# Fitting a nanobody to the repressor YvoA

The surface in question is a largely acidic face of YvoA, an HTH-type transcriptional repressor from Actinomycetes, built from helices and adjoining loops. The binder is a nanobody with three recognition loops, CDR1, CDR2 and CDR3. All structures and binding effects here are predicted by computation, and none is measured.

Target sequence: MHSDDVDYESPLPPYRQIADVIIGEIERGELSPNRPIPSEATMIQRWGGARTARRAVRYLRDHGYVYTIPQRGTYVADCSEADED

Starting nanobody: QVQLVESGGSLVQPGGSLRLSCAASGRTDSIVAVGWFRQAPGKEREFVAAIRWVVGSTNYADSAKGRFTLSRDNTKNTVYLQMNSLKPDDTAVYYCAAQVGFRRLSRESNYDYWGQGTQVTVSS

Here is the predicted structure of the unmutated complex.
Amino acid sequence: MHSDDVDYESPLPPYRQIADVIIGEIERGELSPNRPIPSEATMIQRWGGARTARRAVRYLRDHGYVYTIPQRGTYVADCSEADED
Amino acid sequence: QVQLVESGGSLVQPGGSLRLSCAASGRTDSIVAVGWFRQAPGKEREFVAAIRWVVGSTNYADSAKGRFTLSRDNTKNTVYLQMNSLKPDDTAVYYCAAQVGFRRLSRESNYDYWGQGTQVTVSS
Repeated sequence: MHSDDVDYESPLPPYRQIADVIIGEIERGELSPNRPIPSEATMIQRWGGARTARRAVRYLRDHGYVYTIPQRGTYVADCSEADED
Repeated sequence: QVQLVESGGSLVQPGGSLRLSCAASGRTDSIVAVGWFRQAPGKEREFVAAIRWVVGSTNYADSAKGRFTLSRDNTKNTVYLQMNSLKPDDTAVYYCAAQVGFRRLSRESNYDYWGQGTQVTVSS
């Protein structure tokens, strides 16, 4: 089975590789502002490891890519560039 | 903590080219974007260019468009600013800065870590 699994020979930690996939989707507009990111269950199914998935989401939140609404979920932040940039 | 060290500033003639480097060390895993700002004597520091860390997309001030190219070496924690067609108005101390939060690129208040600066002088 061919998979887009984490590269364990990379110096980049597994949780950051997962976070970078989601960051790329956010920055390219493939995940829209104020829409949910993939669920923890989906991330575990895709990349394995509940701890790794949670750490990836924590990284995203701590760096402003996503926000969490209790009992609702985790959503893409709205940080679009303005024209004056 | 993130440390940034600029290099490559020098004296060049008008029309010349120069490549600035910004080497990041420390907690580089926290970097979201890197930007270049510049400050001429007696003037406010102004935005020049910035690059988003993951996608590599770039944003340029009007004064830099078409003349400056910002790039990143994915195998190093280093960002390069290639400056072509330099003019006397480009004379300034150039600062590298890093964002550790996903924010607008052109506001200097959105940058958390700053280098010491490198002097670029464009003179006949």

Numbering runs sequentially along each chain and follows no antibody scheme. Each trial makes one substitution in the best design so far and is compared with it. The starting nanobody has no reliably predicted position on the target.

## The CDR3 and CDR1 loops

Problem: What does changing the binder's Gly101 to Tyr do in CDR3?

Solution: The modelled interface improves, and the substitution is kept. The nanobody now settles into a definite position, with Tyr101 lying against the target's Asp62, His63 and Gly64. The ring probably supplies contact surface that glycine lacks, and may also steady the loop.

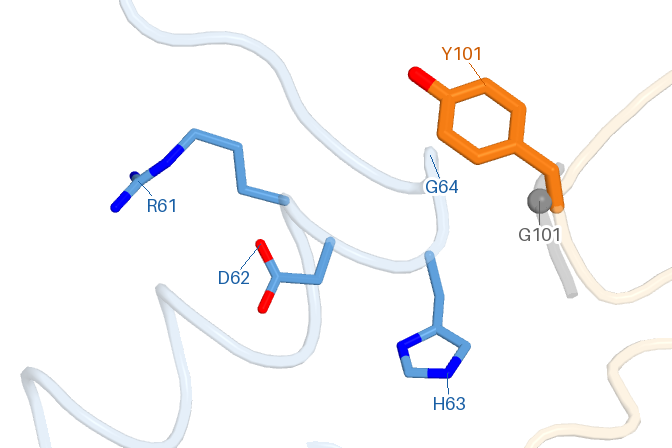
Gly101 to Tyr near the target's Asp62, His63 and Gly64, with the old side chain gray, the new one orange and target residues blue. In every panel, a dashed line is a polar contact in that particular model; the discussion ignores those that don't recur across predictions.

Problem: How does the design respond to Val32 to Phe in CDR1?

Solution: It ranks far lower, so valine stays. Val32 rests on the target's His63 and Tyr65, whereas the Phe variant cannot be placed with confidence. The space there may be too tight for a ring.

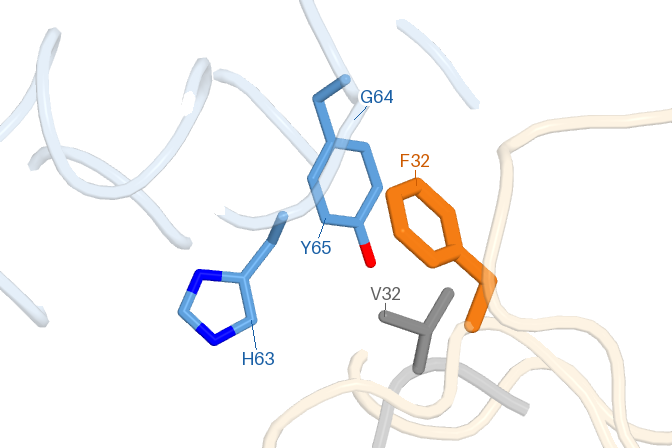
Val32 to Phe, with the target's His63, Gly64 and Tyr65.

Problem: What follows from Phe102 to Glu in CDR3?

Solution: The change is predicted to be severely damaging and is dropped. Phe102 contacts the target's Ile26, Gly64, Tyr65 and Cys79, and its backbone hydrogen-bonds to that of His63. With glutamate, no dependable binding position emerges. Burying a charge in this mostly nonpolar patch is likely to be costly.

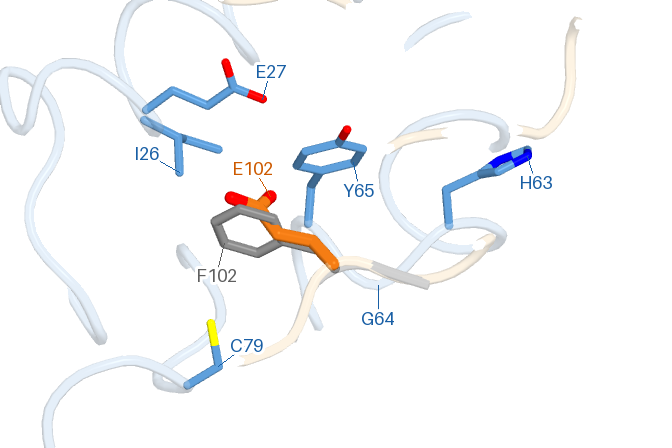
Phe102 to Glu, laid onto the earlier design's pose, with the target's Ile26, His63, Tyr65 and Cys79.

Problem: Does Asp29 to Thr in CDR1 make a difference?

Solution: It is predicted to be tolerated, with no clear gain, and aspartate remains. Asp29 hydrogen-bonds through its backbone to the target's Arg16 and Tyr59, while Thr29 only grazes these residues and His63. Those bonds seem dispensable at this stage.

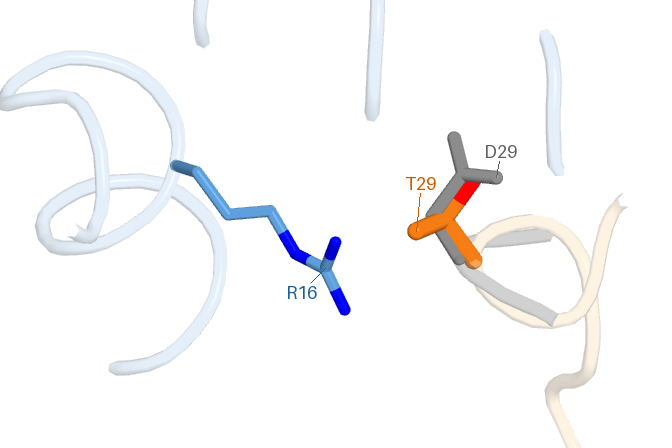
Asp29 to Thr, with the target's Arg16.

## The target's Asp20–Glu27 helix and His63 region

Problem: How does Val54 to His in CDR2 fare?

Solution: The design ranks lower and is set aside. Val54 sits against the target's Asp20 and Ile23, but with histidine the nanobody's placement becomes uncertain. A larger, polar ring may fit poorly against the helix.

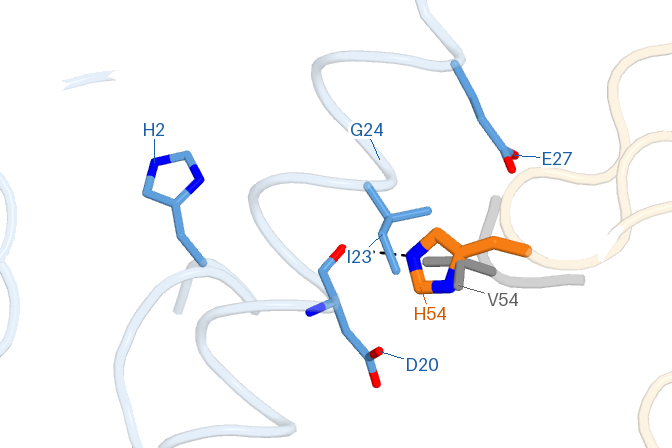
Val54 to His, with the target's Asp20, Ile23, Gly24 and Glu27.

Problem: What about Val54 to Phe?

Solution: The modelled interface deteriorates sharply, and valine is retained. Valine's contacts with the target's Asp20 and Ile23 again give way to an unreliable placement. Since a nonpolar ring also does badly, size is a likelier obstacle than polarity.

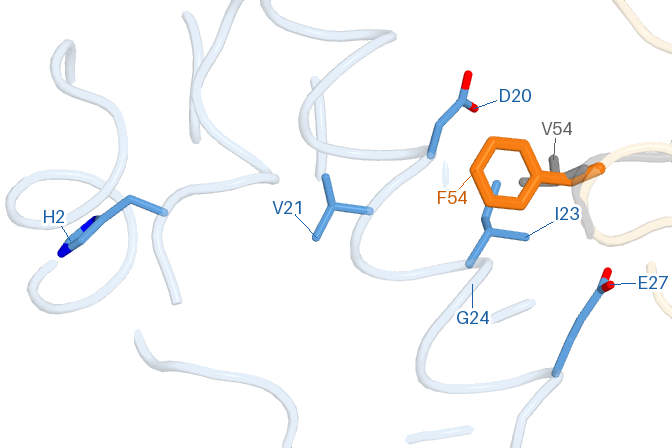
Val54 to Phe, with the target's Asp20, Ile23, Gly24 and Glu27.

Problem: What is the effect of Val55 to Thr, next door in CDR2?

Solution: It is predicted to be advantageous and is carried forward. Val55 touches the target's Gly24, Glu27 and Arg28, bonding to Glu27 through its backbone. Thr55 keeps the Gly24 and Glu27 contacts and hydrogen-bonds to Glu27 through its side chain. Threonine has valine's shape plus a hydroxyl, which plausibly suits an acidic neighbour. Elsewhere, the binder's Arg104 gains a salt bridge with the target's Glu84.

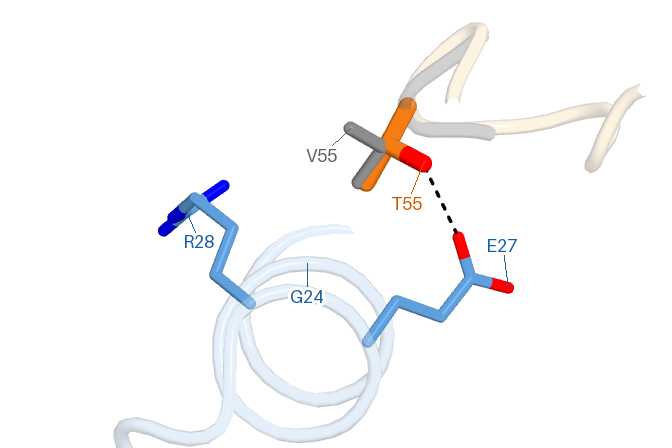
Val55 to Thr, with the target's Gly24, Glu27 and Arg28.

Problem: Back in CDR3, what comes of Tyr101 to Asp?

Solution: The variant ranks lower, so tyrosine stays. Where the ring lies against the target's Asp62, His63 and Gly64, aspartate hardly reaches them. It offers less surface, and its charge may be repelled by Asp62.

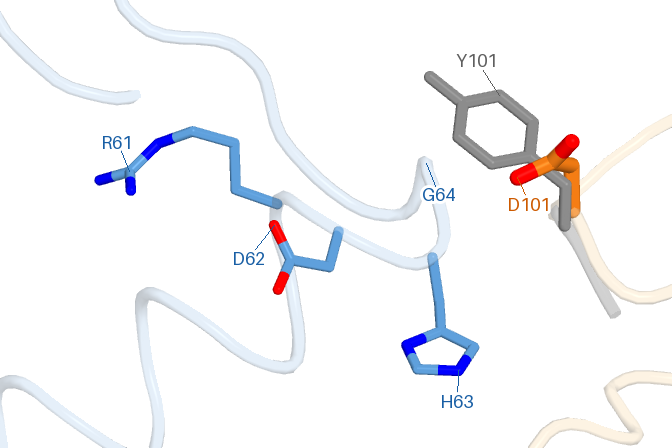
Tyr101 to Asp, with the target's Arg61, Asp62, His63 and Gly64.

Problem: How is Arg52 to Asn in CDR2 received?

Solution: It is predicted to be highly damaging and is not adopted. Arg52 lies against the target's Glu27, and asparagine leaves the nanobody without a trustworthy position. Arginine's reach and positive charge probably both matter on this acidic surface.

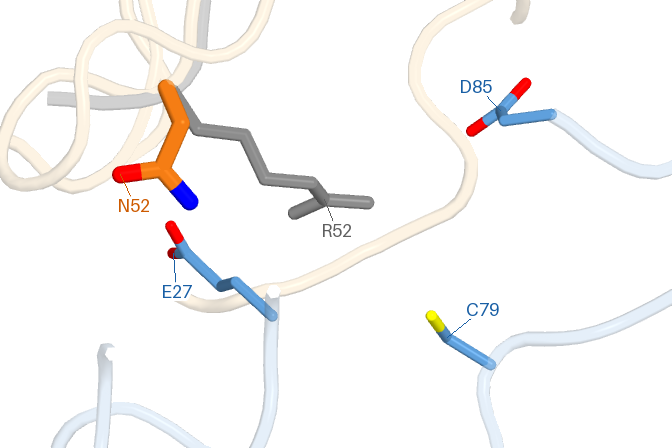
Arg52 to Asn, laid onto the earlier design's pose, with the target's Glu27, Cys79 and Asp85.

Problem: What does Val54 to Phe do now that the binder carries Thr55?

Solution: Once more the design ranks far lower and is discarded. Valine still contacts the target's Asp20 and Ile23, and phenylalanine still yields no settled placement. The new neighbour apparently makes no room for a ring.

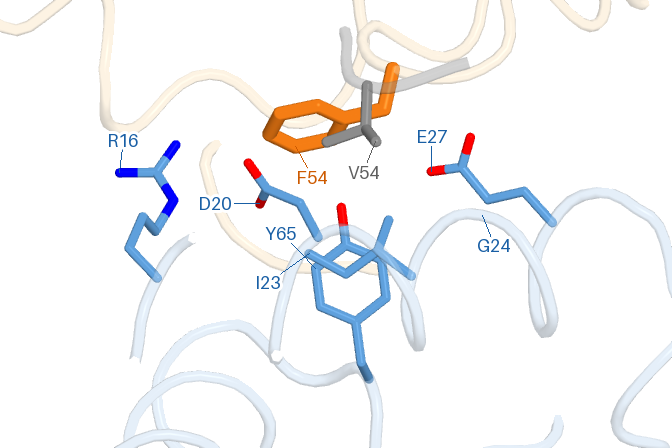
Val54 to Phe, with the target's Arg16, Asp20, Ile23 and Tyr65.

## Along CDR2 and CDR3

Problem: What happens with the binder's Asn59 to Gly in CDR2?

Solution: The ranking is essentially unchanged, and asparagine remains. Neither residue makes lasting contact with the target in this design, which may be why removing the side chain matters so little.

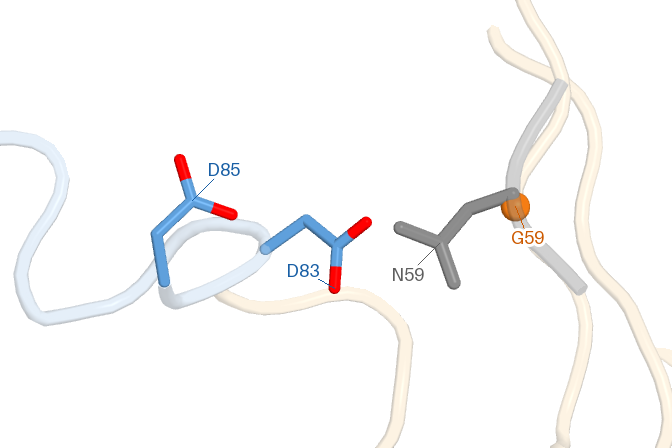
Asn59 to Gly, with the target's Asp83 and Asp85.

Problem: How does Ser106 to Thr in CDR3 compare?

Solution: It is predicted to be tolerated without benefit, so serine stays. Neither short side chain engages the target consistently. The salt bridge from the binder's Arg104 to the target's Glu84 disappears at no evident cost, suggesting that it contributes little here.

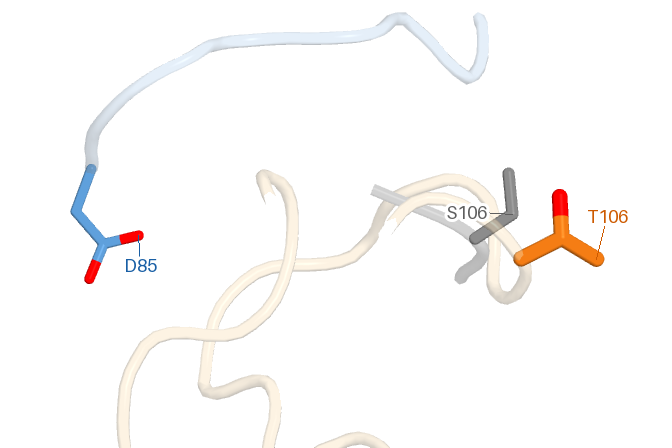
Ser106 to Thr, with the target's Asp85.

Problem: Where does Phe102 to Leu leave the design?

Solution: The modelled interface improves, and leucine is kept. Like phenylalanine, it contacts the target's Gly64, Tyr65 and Cys79 and forms the backbone bond with His63, though it no longer touches Ile26. The contacts alone do not explain the gain. A smaller side chain that is still nonpolar may simply fit more comfortably.

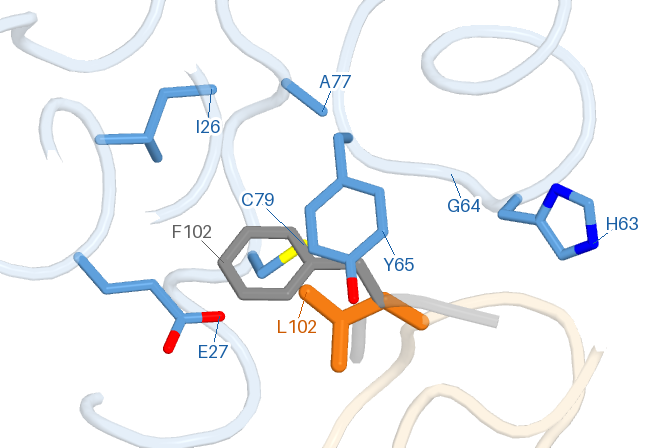
Phe102 to Leu, with the target's Ile26, His63, Gly64, Tyr65 and Cys79.

Problem: What results from Arg52 to Tyr in CDR2?

Solution: The design ranks much lower, and arginine is retained. Tyrosine also rests on the target's Glu27, but the backbone bond from the binder's Asp29 to the target's Tyr59 is lost. Both replacements for Arg52 remove its positive charge, suggesting that contact with Glu27 is not enough.

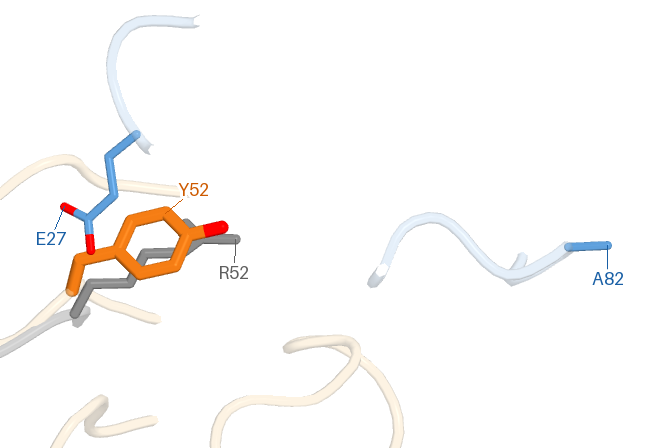
Arg52 to Tyr, with the target's Glu27 and Ala82.

Problem: How does Val54 to Leu turn out?

Solution: The modelled interface deteriorates markedly, so valine stays. Leucine touches the same target residues, Asp20 and Ile23, yet the binder's Asp29 again loses its bond to the target's Tyr59. Even one extra carbon may push the nanobody out of register, consistent with the results for the rings.

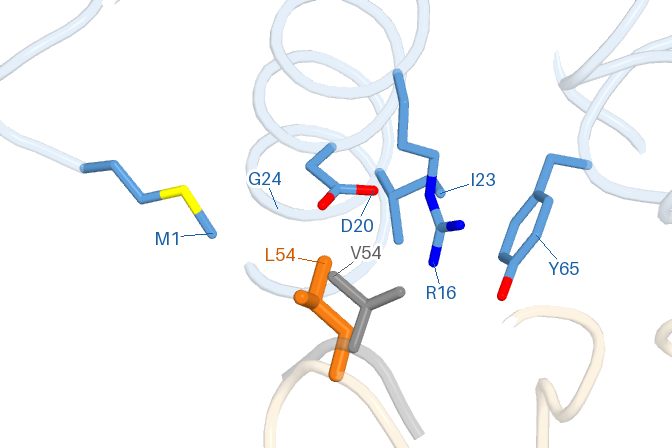
Val54 to Leu, with the target's Arg16, Asp20, Ile23 and Tyr65.

Problem: What does Ser106 to Arg bring to CDR3?

Solution: It is predicted to be strongly advantageous and is carried forward. Serine has no stable contact, whereas arginine forms a salt bridge with the target's Asp85, probably thanks to length and charge that threonine also lacks. The binder's Arg52 gains a salt bridge with the target's Asp83 and a hydrogen bond to the Cys79 backbone. The backbone of the binder's Ser30 now bonds to the target's His63.

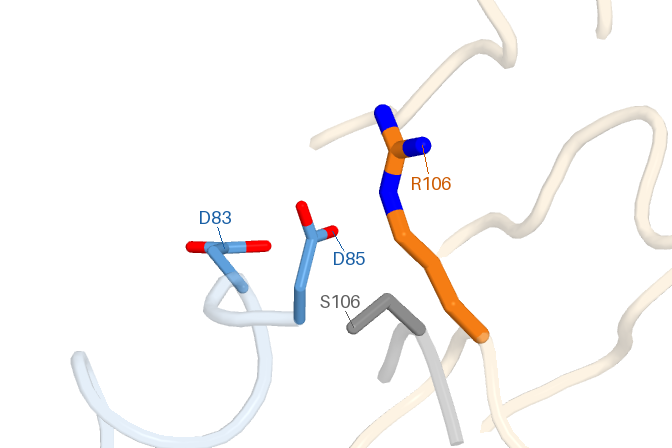
Ser106 to Arg, with the target's Asp83 and Asp85.

Problem: And the binder's Asn59 to Arg in CDR2?

Solution: This variant ranks far lower and is dropped. In the best design so far, Asn59 now hydrogen-bonds to both the side chain and backbone of the target's Asp83. Arginine instead leans on Glu81. The binder's Ser30 and Val100 lose their backbone bonds to the target's His63, and its Leu102 trades contact with Ala82 for Gly64. The long side chain seems to disturb the wider fit, despite its complementary charge.

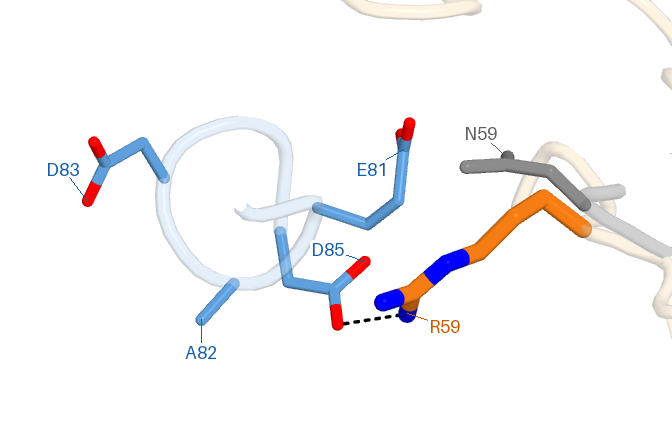
Asn59 to Arg, with the target's Glu81, Ala82, Asp83 and Asp85.

## What this target wants

The best design overall combines Val55 to Thr, Gly101 to Tyr, Phe102 to Leu and Ser106 to Arg. It ranks far higher than the start and has a confidently predicted interface.

Final nanobody: QVQLVESGGSLVQPGGSLRLSCAASGRTDSIVAVGWFRQAPGKEREFVAAIRWVTGSTNYADSAKGRFTLSRDNTKNTVYLQMNSLKPDDTAVYYCAAQVYLRRLRRESNYDYWGQGTQVTVSS

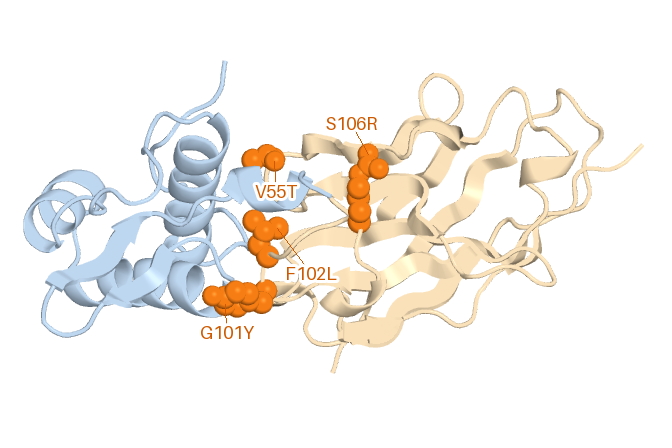
The whole final complex, with the target pale blue, the binder pale orange and the side chains that differ from the start as orange spheres.

Around the target's His63, the predictions favor a compact Val32, a broad Tyr101 and a nonpolar Leu102 on the binder. Backbone hydrogen bonds from binder positions 30, 100 and 102 converge on that histidine. Against the target's Asp20–Glu27 helix, they favor small, branched side chains: valine at binder position 54 and threonine, with its hydroxyl, at 55.

For the target's acidic residues, they favor well-placed arginines. The binder's Arg52 pairs with Glu27 and Asp83, Arg104 with Glu84, and Arg106 with Asp85, while its shorter Asn59 hydrogen-bonds to Asp83.

On the binder, the predictions argue against extra bulk at 32 or 54, negative charge at 101 or 102, and giving up Arg52. They also disfavor arginine at 59, so positive charge appears to help only where the side chain fits.